# Mutating a minibinder against a DUF3788 protein

The target was a DUF3788 domain-containing protein from Bacillota.

Target sequence: MQEVFPTNQELNEMLGTEKYNVWVGICNLVENLYEMDILRKNTSWNNWKYEHKYRRGGKTLCTLYAKDNCFCIQIIFGKDERAKFENEQHTYSDEIQSIYNNSTTYHDGKWMYFEPVNSLLEDIQKLLHIKRLPNKK

Starting minibinder: SLSPEEAYAELKAEADEIFEAEKARRKAAGEPDEDPSESPLLPFYQLMVRADQLLKNGGSGIEEVLAEFRRRLQ

Co-folded model of the target and the binder:
């Protein structure tokens, strides 16, 4: 299958401007703090259309999924990362604590999989910090 | 015949056996634990996420997920 990721304009139209601005906010946050490979492709799981993944050195930092009028971020914590989050859980917003506590662990991976909003960007930065230390600036 | 919930539970148990076998293989080979996001088993985790969502919302569409789950186990 030929992989075609939407242009910024097409993504804006797909998500709507408010959600697109949150998507851009996350991408800027990641790309300002991390030197990561960006993998973009079509996907069909769970009715998503597009996958935008940040990874390096065999480890995924996070993945963004998009479809009409909707996107989500996926951050999967392994065993050690779950322990780190739980030790500092009280420093996160109630929303992130609820997402974590209601997330299912599939074998060793805990799926932080949710629709972000601007008010969660600081918390998202902290979640990513659990996965990998920033390597820019 | 099994209910969708029972069929799903059986498929999860089969996937658990695959996971435990792979974990044992890695341990015997001295390999580090795998990042779940990079796992060849990620497609099974994705199907489980979808199945759990559908069951919470009344189960509509679950049979297509279970069919794909069975296909990947073969």
């Amino acid at each position: 299958m030929q992989e075609v990721f939407p242009t910024n304009q097409e993504l804006n139209e797909m998500l709507g401007t408010e959600k697109y601005n949150v998507w851009v906010g996350i991408c800027n946050l990641v790309e300002n703090l991390y030197e990561m490979d960006i993998l973009r492709k079509n996907t069909s799981w769970n009715n998503w259309k597009y996958e935008h993944k940040y990874r390096r050195g065999g480890k995924t930092l996070c993945t963004l999924y998009a479809k009409d009028n909707c996107f989500c971020i996926q951050i999967i914590f392994g065993k050690d990362e779950r322990a780190k989050f739980e030790n500092e859980q009280h420093t996160y917003s109630d929303e992130i604590q609820s997402i974590y506590n209601n997330s299912t662990t599939y074998h060793d991976g805990k799926w932080m999989y949710f629709e972000p909003v601007n008010s969660l960007l600081e918390d998202i930065q902290k979640l990513l910090h659990i996965k990998r230390l920033p390597n820019k600036k | 015949s099994l209910s969708p919930e029972e069929a799903y539970a059986e498929l999860k148990a089969e996937a658990d056996e695959i996971f435990e076998a792979e974990k044992a293989r890695r341990k015997a080979a001295g390999e580090p634990d795998e990042d779940p996001s990079e796992s060849p088993l990620l497609p099974f985790y994705q199907l489980m996420v979808r199945a759990d969502q559908l069951l919470k919302n009344g189960g509509s569409g679950i049979e297509e997920v279970l069919a794909e789950f069975r296909r990947r186990l073969q």

Nothing here was measured: every structure and every outcome is a computational prediction.

## Around the target's His107 and Asn46

The first design made K23R and Y45F in the starting binder. Lys23, on helix 1, had formed a salt bridge with the target's Asp108, while Tyr45, on helix 2, lay against the target's Tyr106, His107 and Trp111. The variant was predicted to bind far better.

Arg23 kept the bridge and hydrogen-bonded to His107, which the binder's Asp16 released. Phe45 kept all three aromatic neighbours. Arginine's broad tip may suit two partners, though either mutation could have driven the gain. This became the template, the best design so far and the base for further mutations.

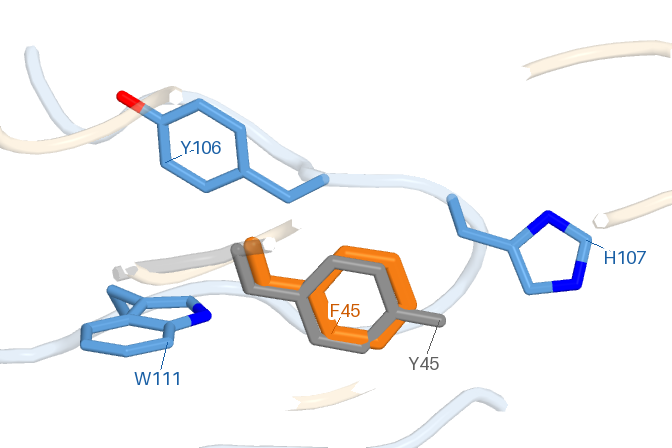
Y45F, with the old side chain gray, the new one orange, and the target's Tyr106, His107 and Trp111 blue. Here and below, any dashes link polar atoms that lie close in one sampled model; only those that persist from model to model count as bonds in the text.

Next, R23Q replaced that arginine, and Q53E changed a glutamine hydrogen-bonded to the target's Asn46. With both present, predicted binding appeared greatly diminished. Glu53 kept its bond, but Gln23 lost the target's His107 and only grazed Asp108. Removing the positive charge probably contributed.

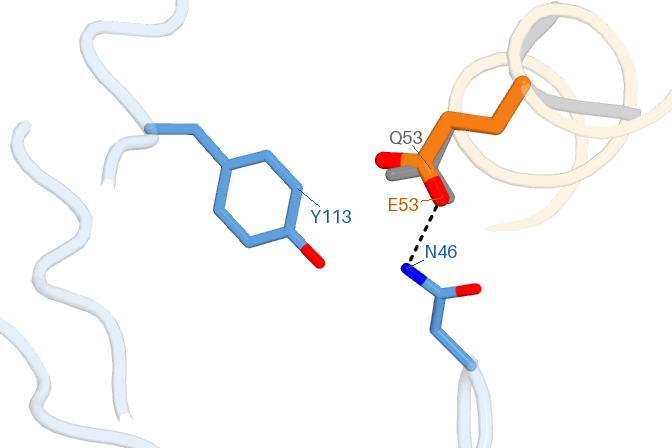
Q53E beside the target's Asn46 and Tyr113.

## The binder's loop and the target's Arg55

E38S came with L42Y. The binder's Glu38 had formed a salt bridge with the target's Arg55, touched Gly58 and Lys59, and hydrogen-bonded to Thr60's backbone and side chain. Leu42 had rested on the target's Trp111. My read on the prediction: probably a large loss in affinity. The binder could not be placed reliably, perhaps because serine is too short and lacks the charge to maintain glutamate's network.

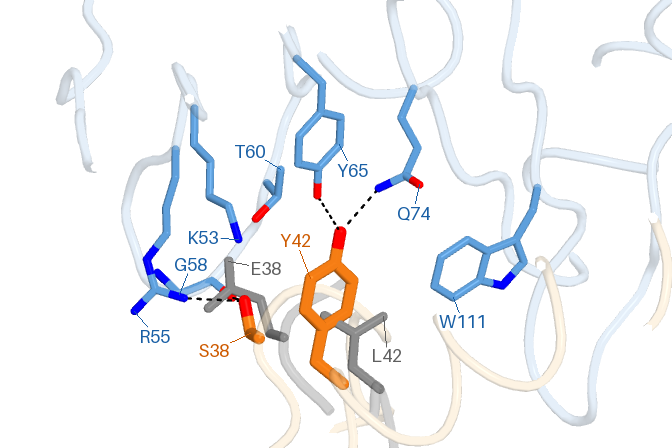
E38S and L42Y among target residues including Arg55, Thr60 and Trp111.

E38D shortened the same glutamate, while Q53L removed the amide bonded to the target's Asn46. Modelled binding after the pair: sharply reduced. Again no trustworthy arrangement emerged, so contacts could not show which mutation mattered.

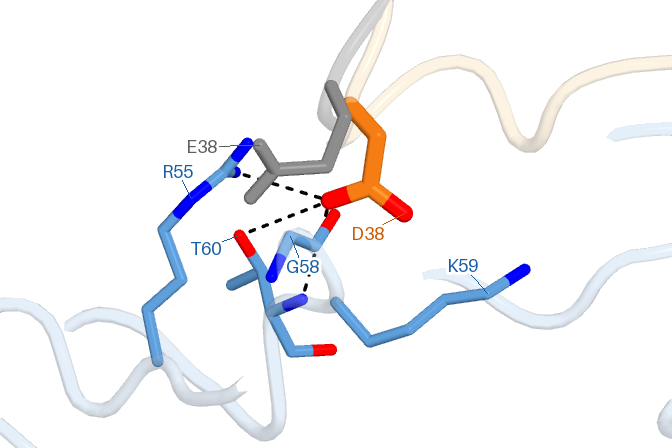
E38D with the target's Arg55, Gly58, Lys59 and Thr60.

## Helix 2 and the target's tryptophans

Q46R and R50H followed. Gln46 had touched the target's Trp45 and made a backbone hydrogen bond to it, while Arg50 had touched and hydrogen-bonded to the target's Asn46. What this variant did to predicted binding, relative to the template, was improve it.

Arg46 kept both Trp45 contacts and added a hydrogen bond to the target's Tyr65. His50 still touched Asn46, though neither it nor the binder's Gln53 hydrogen-bonded there. Arginine's longer reach may have outweighed those losses. Both mutations entered the template.

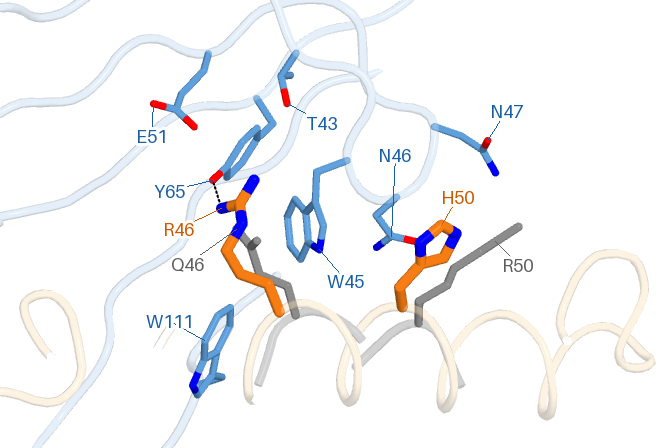
Q46R and R50H near target residues including Trp45, Asn46, Glu51 and Tyr65.

E22R changed a residue without a lasting target contact, and L42I changed the leucine on the target's Trp111. This variant probably bound better, according to the prediction.

Arg22 found no steady partner either, and Ile42 stayed on Trp111. Nearby, the binder's Arg46 gained contact with Trp111 and a salt bridge to the target's Glu51. Isoleucine's different branching may have settled the helix more favorably, though the charge reversal at 22 could also have mattered. Both were carried forward.

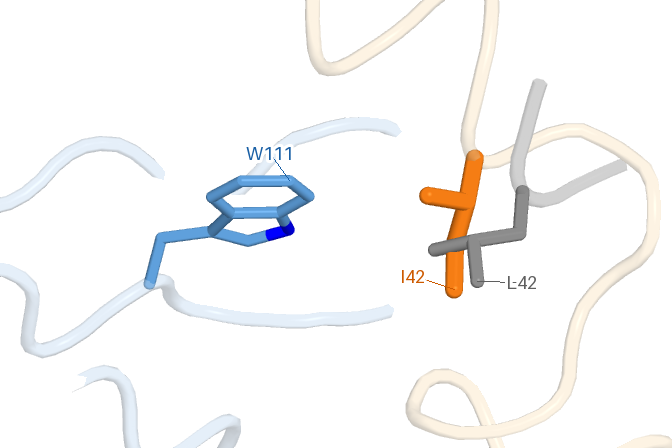
L42I against the target's Trp111.

## Glu38 and the flanking helices

E38W replaced the glutamate held by the target's Arg55 and Thr60, and D52P replaced an aspartate hydrogen-bonded to the target's Tyr106. In their presence, computed binding appeared much weaker. No dependable complex emerged. Tryptophan cannot form a salt bridge and proline tends to disrupt helices, so either could have been responsible.

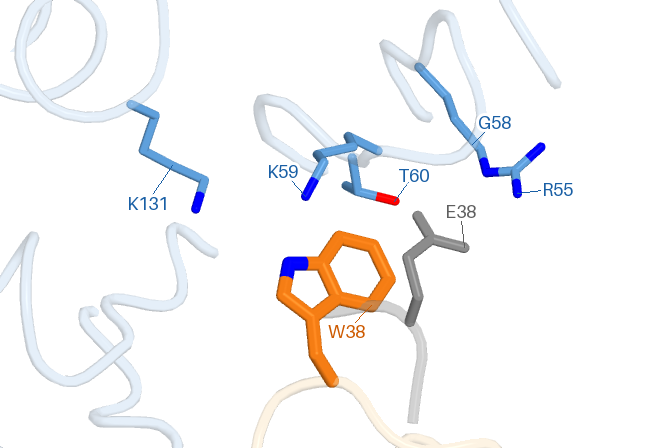
E38W laid onto the earlier design's pose, near target residues including Arg55, Thr60 and Lys131.

R23K altered the binder's link to the target's His107 and Asp108, and E38Q its link to Arg55 and Thr60. My read here: probably a steep drop in predicted affinity. Lys23 kept only the salt bridge, and Gln38 merely touched the target's Gly58. Glutamine is about glutamate's size, which suggests that the network depended on charge.

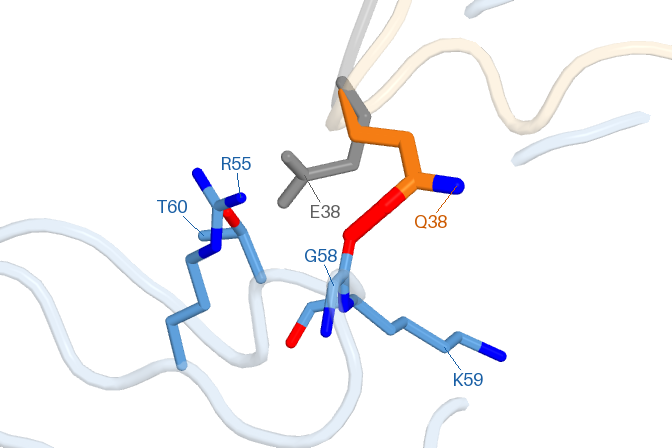
E38Q with the target's Arg55, Gly58, Lys59 and Thr60.

## From the target's Ile76 to Trp111

L41Y and I42F put rings where Leu41 had brushed the target's His107 and Ile42 had met its Trp111. Their effect on modelled binding, relative to the template, was to reduce it. Tyr41 had no stable partner. Phe42 reached the target's Ile76 as well as Trp111, but the binder's Ser37 and Arg46 lost those respective contacts, so the ring may have crowded its neighbours.

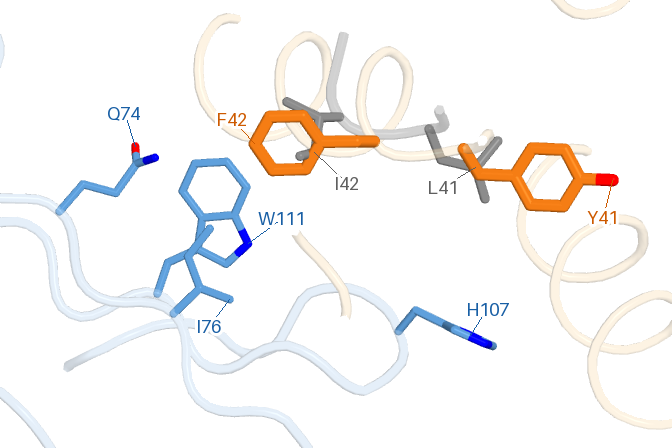
I42F and L41Y with the target's Gln74, Ile76, His107 and Trp111.

F19Y was paired with Q53E. Phe19 had leaned on the target's His107, and Gln53 had hydrogen-bonded to its Asn46. The variant was expected to bind far worse. Both contacts survived, and Tyr19 added a hydrogen bond to the target's Asp108. However, the binder's Arg23 lost its bond to His107 and Ile42 left the target's Trp111, possibly a poor trade.

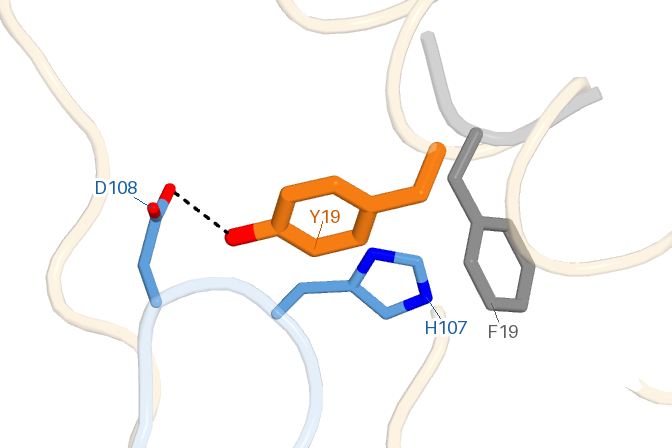
F19Y beside the target's His107 and Asp108.

L41F enlarged the leucine skimming the target's His107, while F45A removed the ring lying against its Tyr106, His107 and Trp111. With these mutations, predicted binding appeared diminished. Phe41 took up contact with His107 as Ala45 lost it, and the binder's Arg23 stopped bonding to that histidine. A ring at 41 apparently could not replace one at 45.

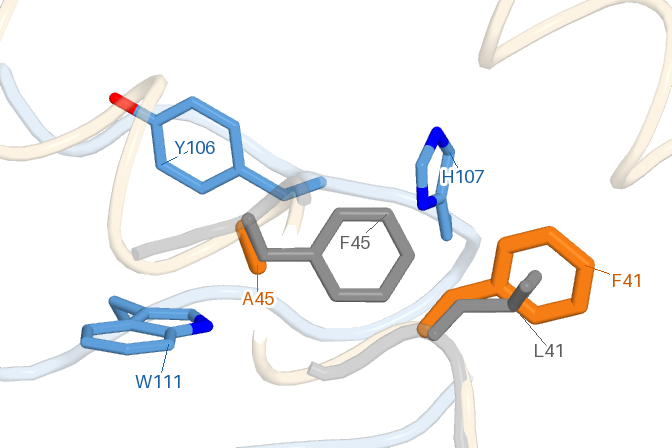
F45A and L41F with the target's Tyr106, His107 and Trp111.

P36V and Q53N changed a loop proline nestled against the target's Ile76, Gly78, Asp108 and Gly109, and the glutamine bonded to its Asn46. Computed binding afterwards: greatly reduced. Asn53 kept the bond, but Val36 lost Ile76 and Gly78. Proline's rigid ring may have shaped the loop to fit this surface.

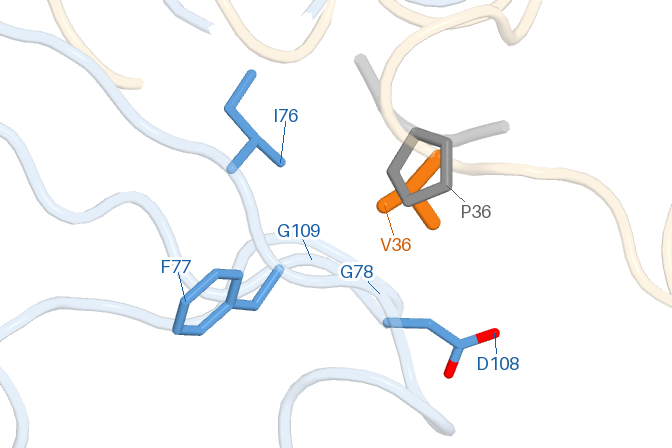
P36V among the target's Ile76, Phe77, Gly78, Asp108 and Gly109.

## The target's Arg55 and His107 patches

E38D returned, this time with F45Y. Glu38 had engaged the target's Arg55 and Thr60, and Phe45 its Tyr106, His107 and Trp111. What the pair did to predicted binding was lower it. Both new residues kept every contact, so their direct interactions did not explain the loss. Repulsion may have contributed, since the binder's Asp35 now sat near the target's Glu81, and the binder's Arg46 near the target's Lys41.

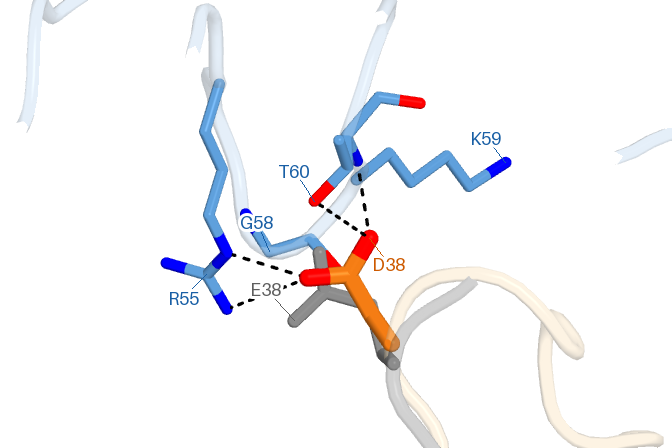
E38D beside the target's Arg55, Gly58, Lys59 and Thr60.

F19Y and H50R changed residues resting on the target's His107 and Asn46, respectively. The variant probably bound worse, by the prediction. Arg50 hydrogen-bonded to Asn46 and Tyr19 to the target's Asp108. As in the other F19Y design, the binder's Asp16 replaced Arg23 in bonding to His107, hinting that the added hydroxyl disturbed the arginine.

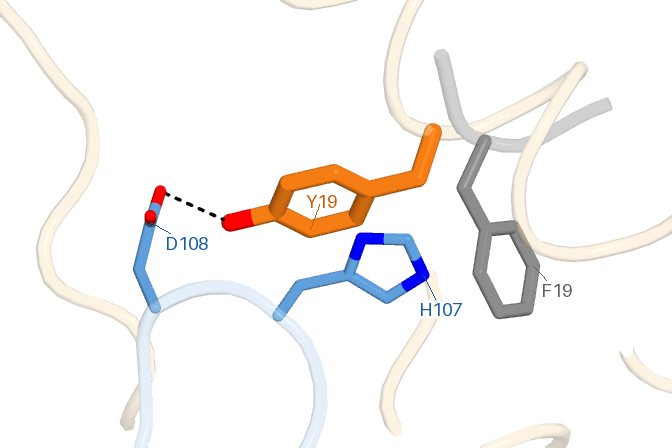
F19Y with the target's His107 and Asp108.

E38Q neutralized the partner of the target's Arg55, and I42G deleted the side chain on its Trp111. With both in place, modelled binding appeared severely diminished. The binder's position was left uncertain, plausibly because a charged anchor and a hydrophobic contact went together. Glycine may also have loosened the helix.

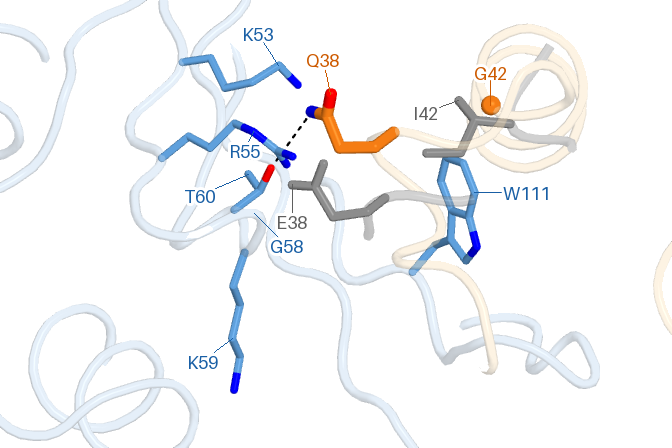
E38Q and I42G near target residues including Arg55, Thr60 and Trp111.

S37V and F45V changed the serine touching the target's Ile76 and the ring against its Tyr106, His107 and Trp111. My read on this pair: probably a large loss in predicted affinity. Val37 made only glancing contacts, and Val45 traded His107 for the target's Asp108. The binder's Ile42 and Arg46 both left Trp111, suggesting a looser fit across the aromatic patch.

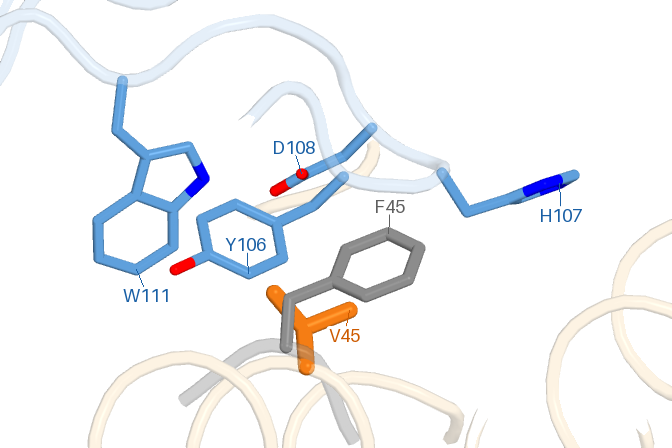
F45V with the target's Tyr106, His107, Asp108 and Trp111.

## The whole interface

The best design carried E22R, K23R, L42I, Y45F, Q46R and R50H, and was predicted to bind far better than the start, with a confidently modelled interface.

Final sequence: SLSPEEAYAELKAEADEIFEARRARRKAAGEPDEDPSESPLIPFFRLMVHADQLLKNGGSGIEEVLAEFRRRLQ

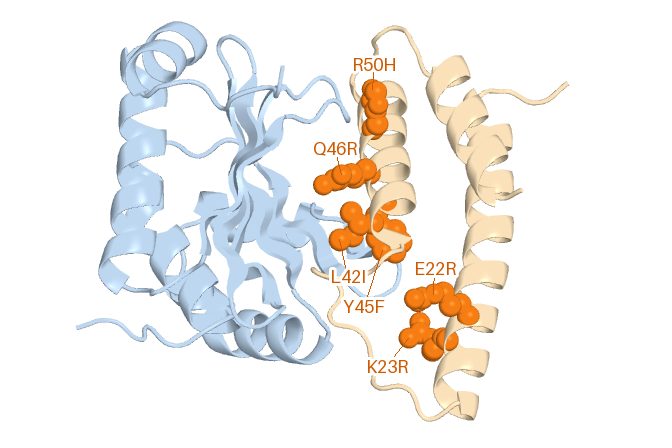
The final complex, with the target pale blue, the binder pale orange, and side chains that differ from the start as orange spheres.

Because mutations came in pairs, each position's preference is an inference. In the binder's loop, the predictions favor glutamate at 38 for the target's Arg55 and Thr60, and proline at 36 against its Ile76 and Gly78. On helix 1, they favor phenylalanine at 19 on the target's His107, and arginine at 23 linking His107 and Asp108.

On helix 2, they favor hydrophobic side chains over the target's aromatic patch: Ile42, Phe45 and the unmutated Met48 and Val49. A long, positive Arg46 reached the target's Glu51 and Tyr65. Polar residues completed the face, with Asp52 on the target's Tyr106, and His50 and Gln53 on its Asn46.

The predictions argue against replacing the binder's Glu38, neutralizing position 23, shrinking 45, or putting a ring or glycine at 42. They also discourage adding a contact, as Tyr19 did, when an existing one is lost along the way.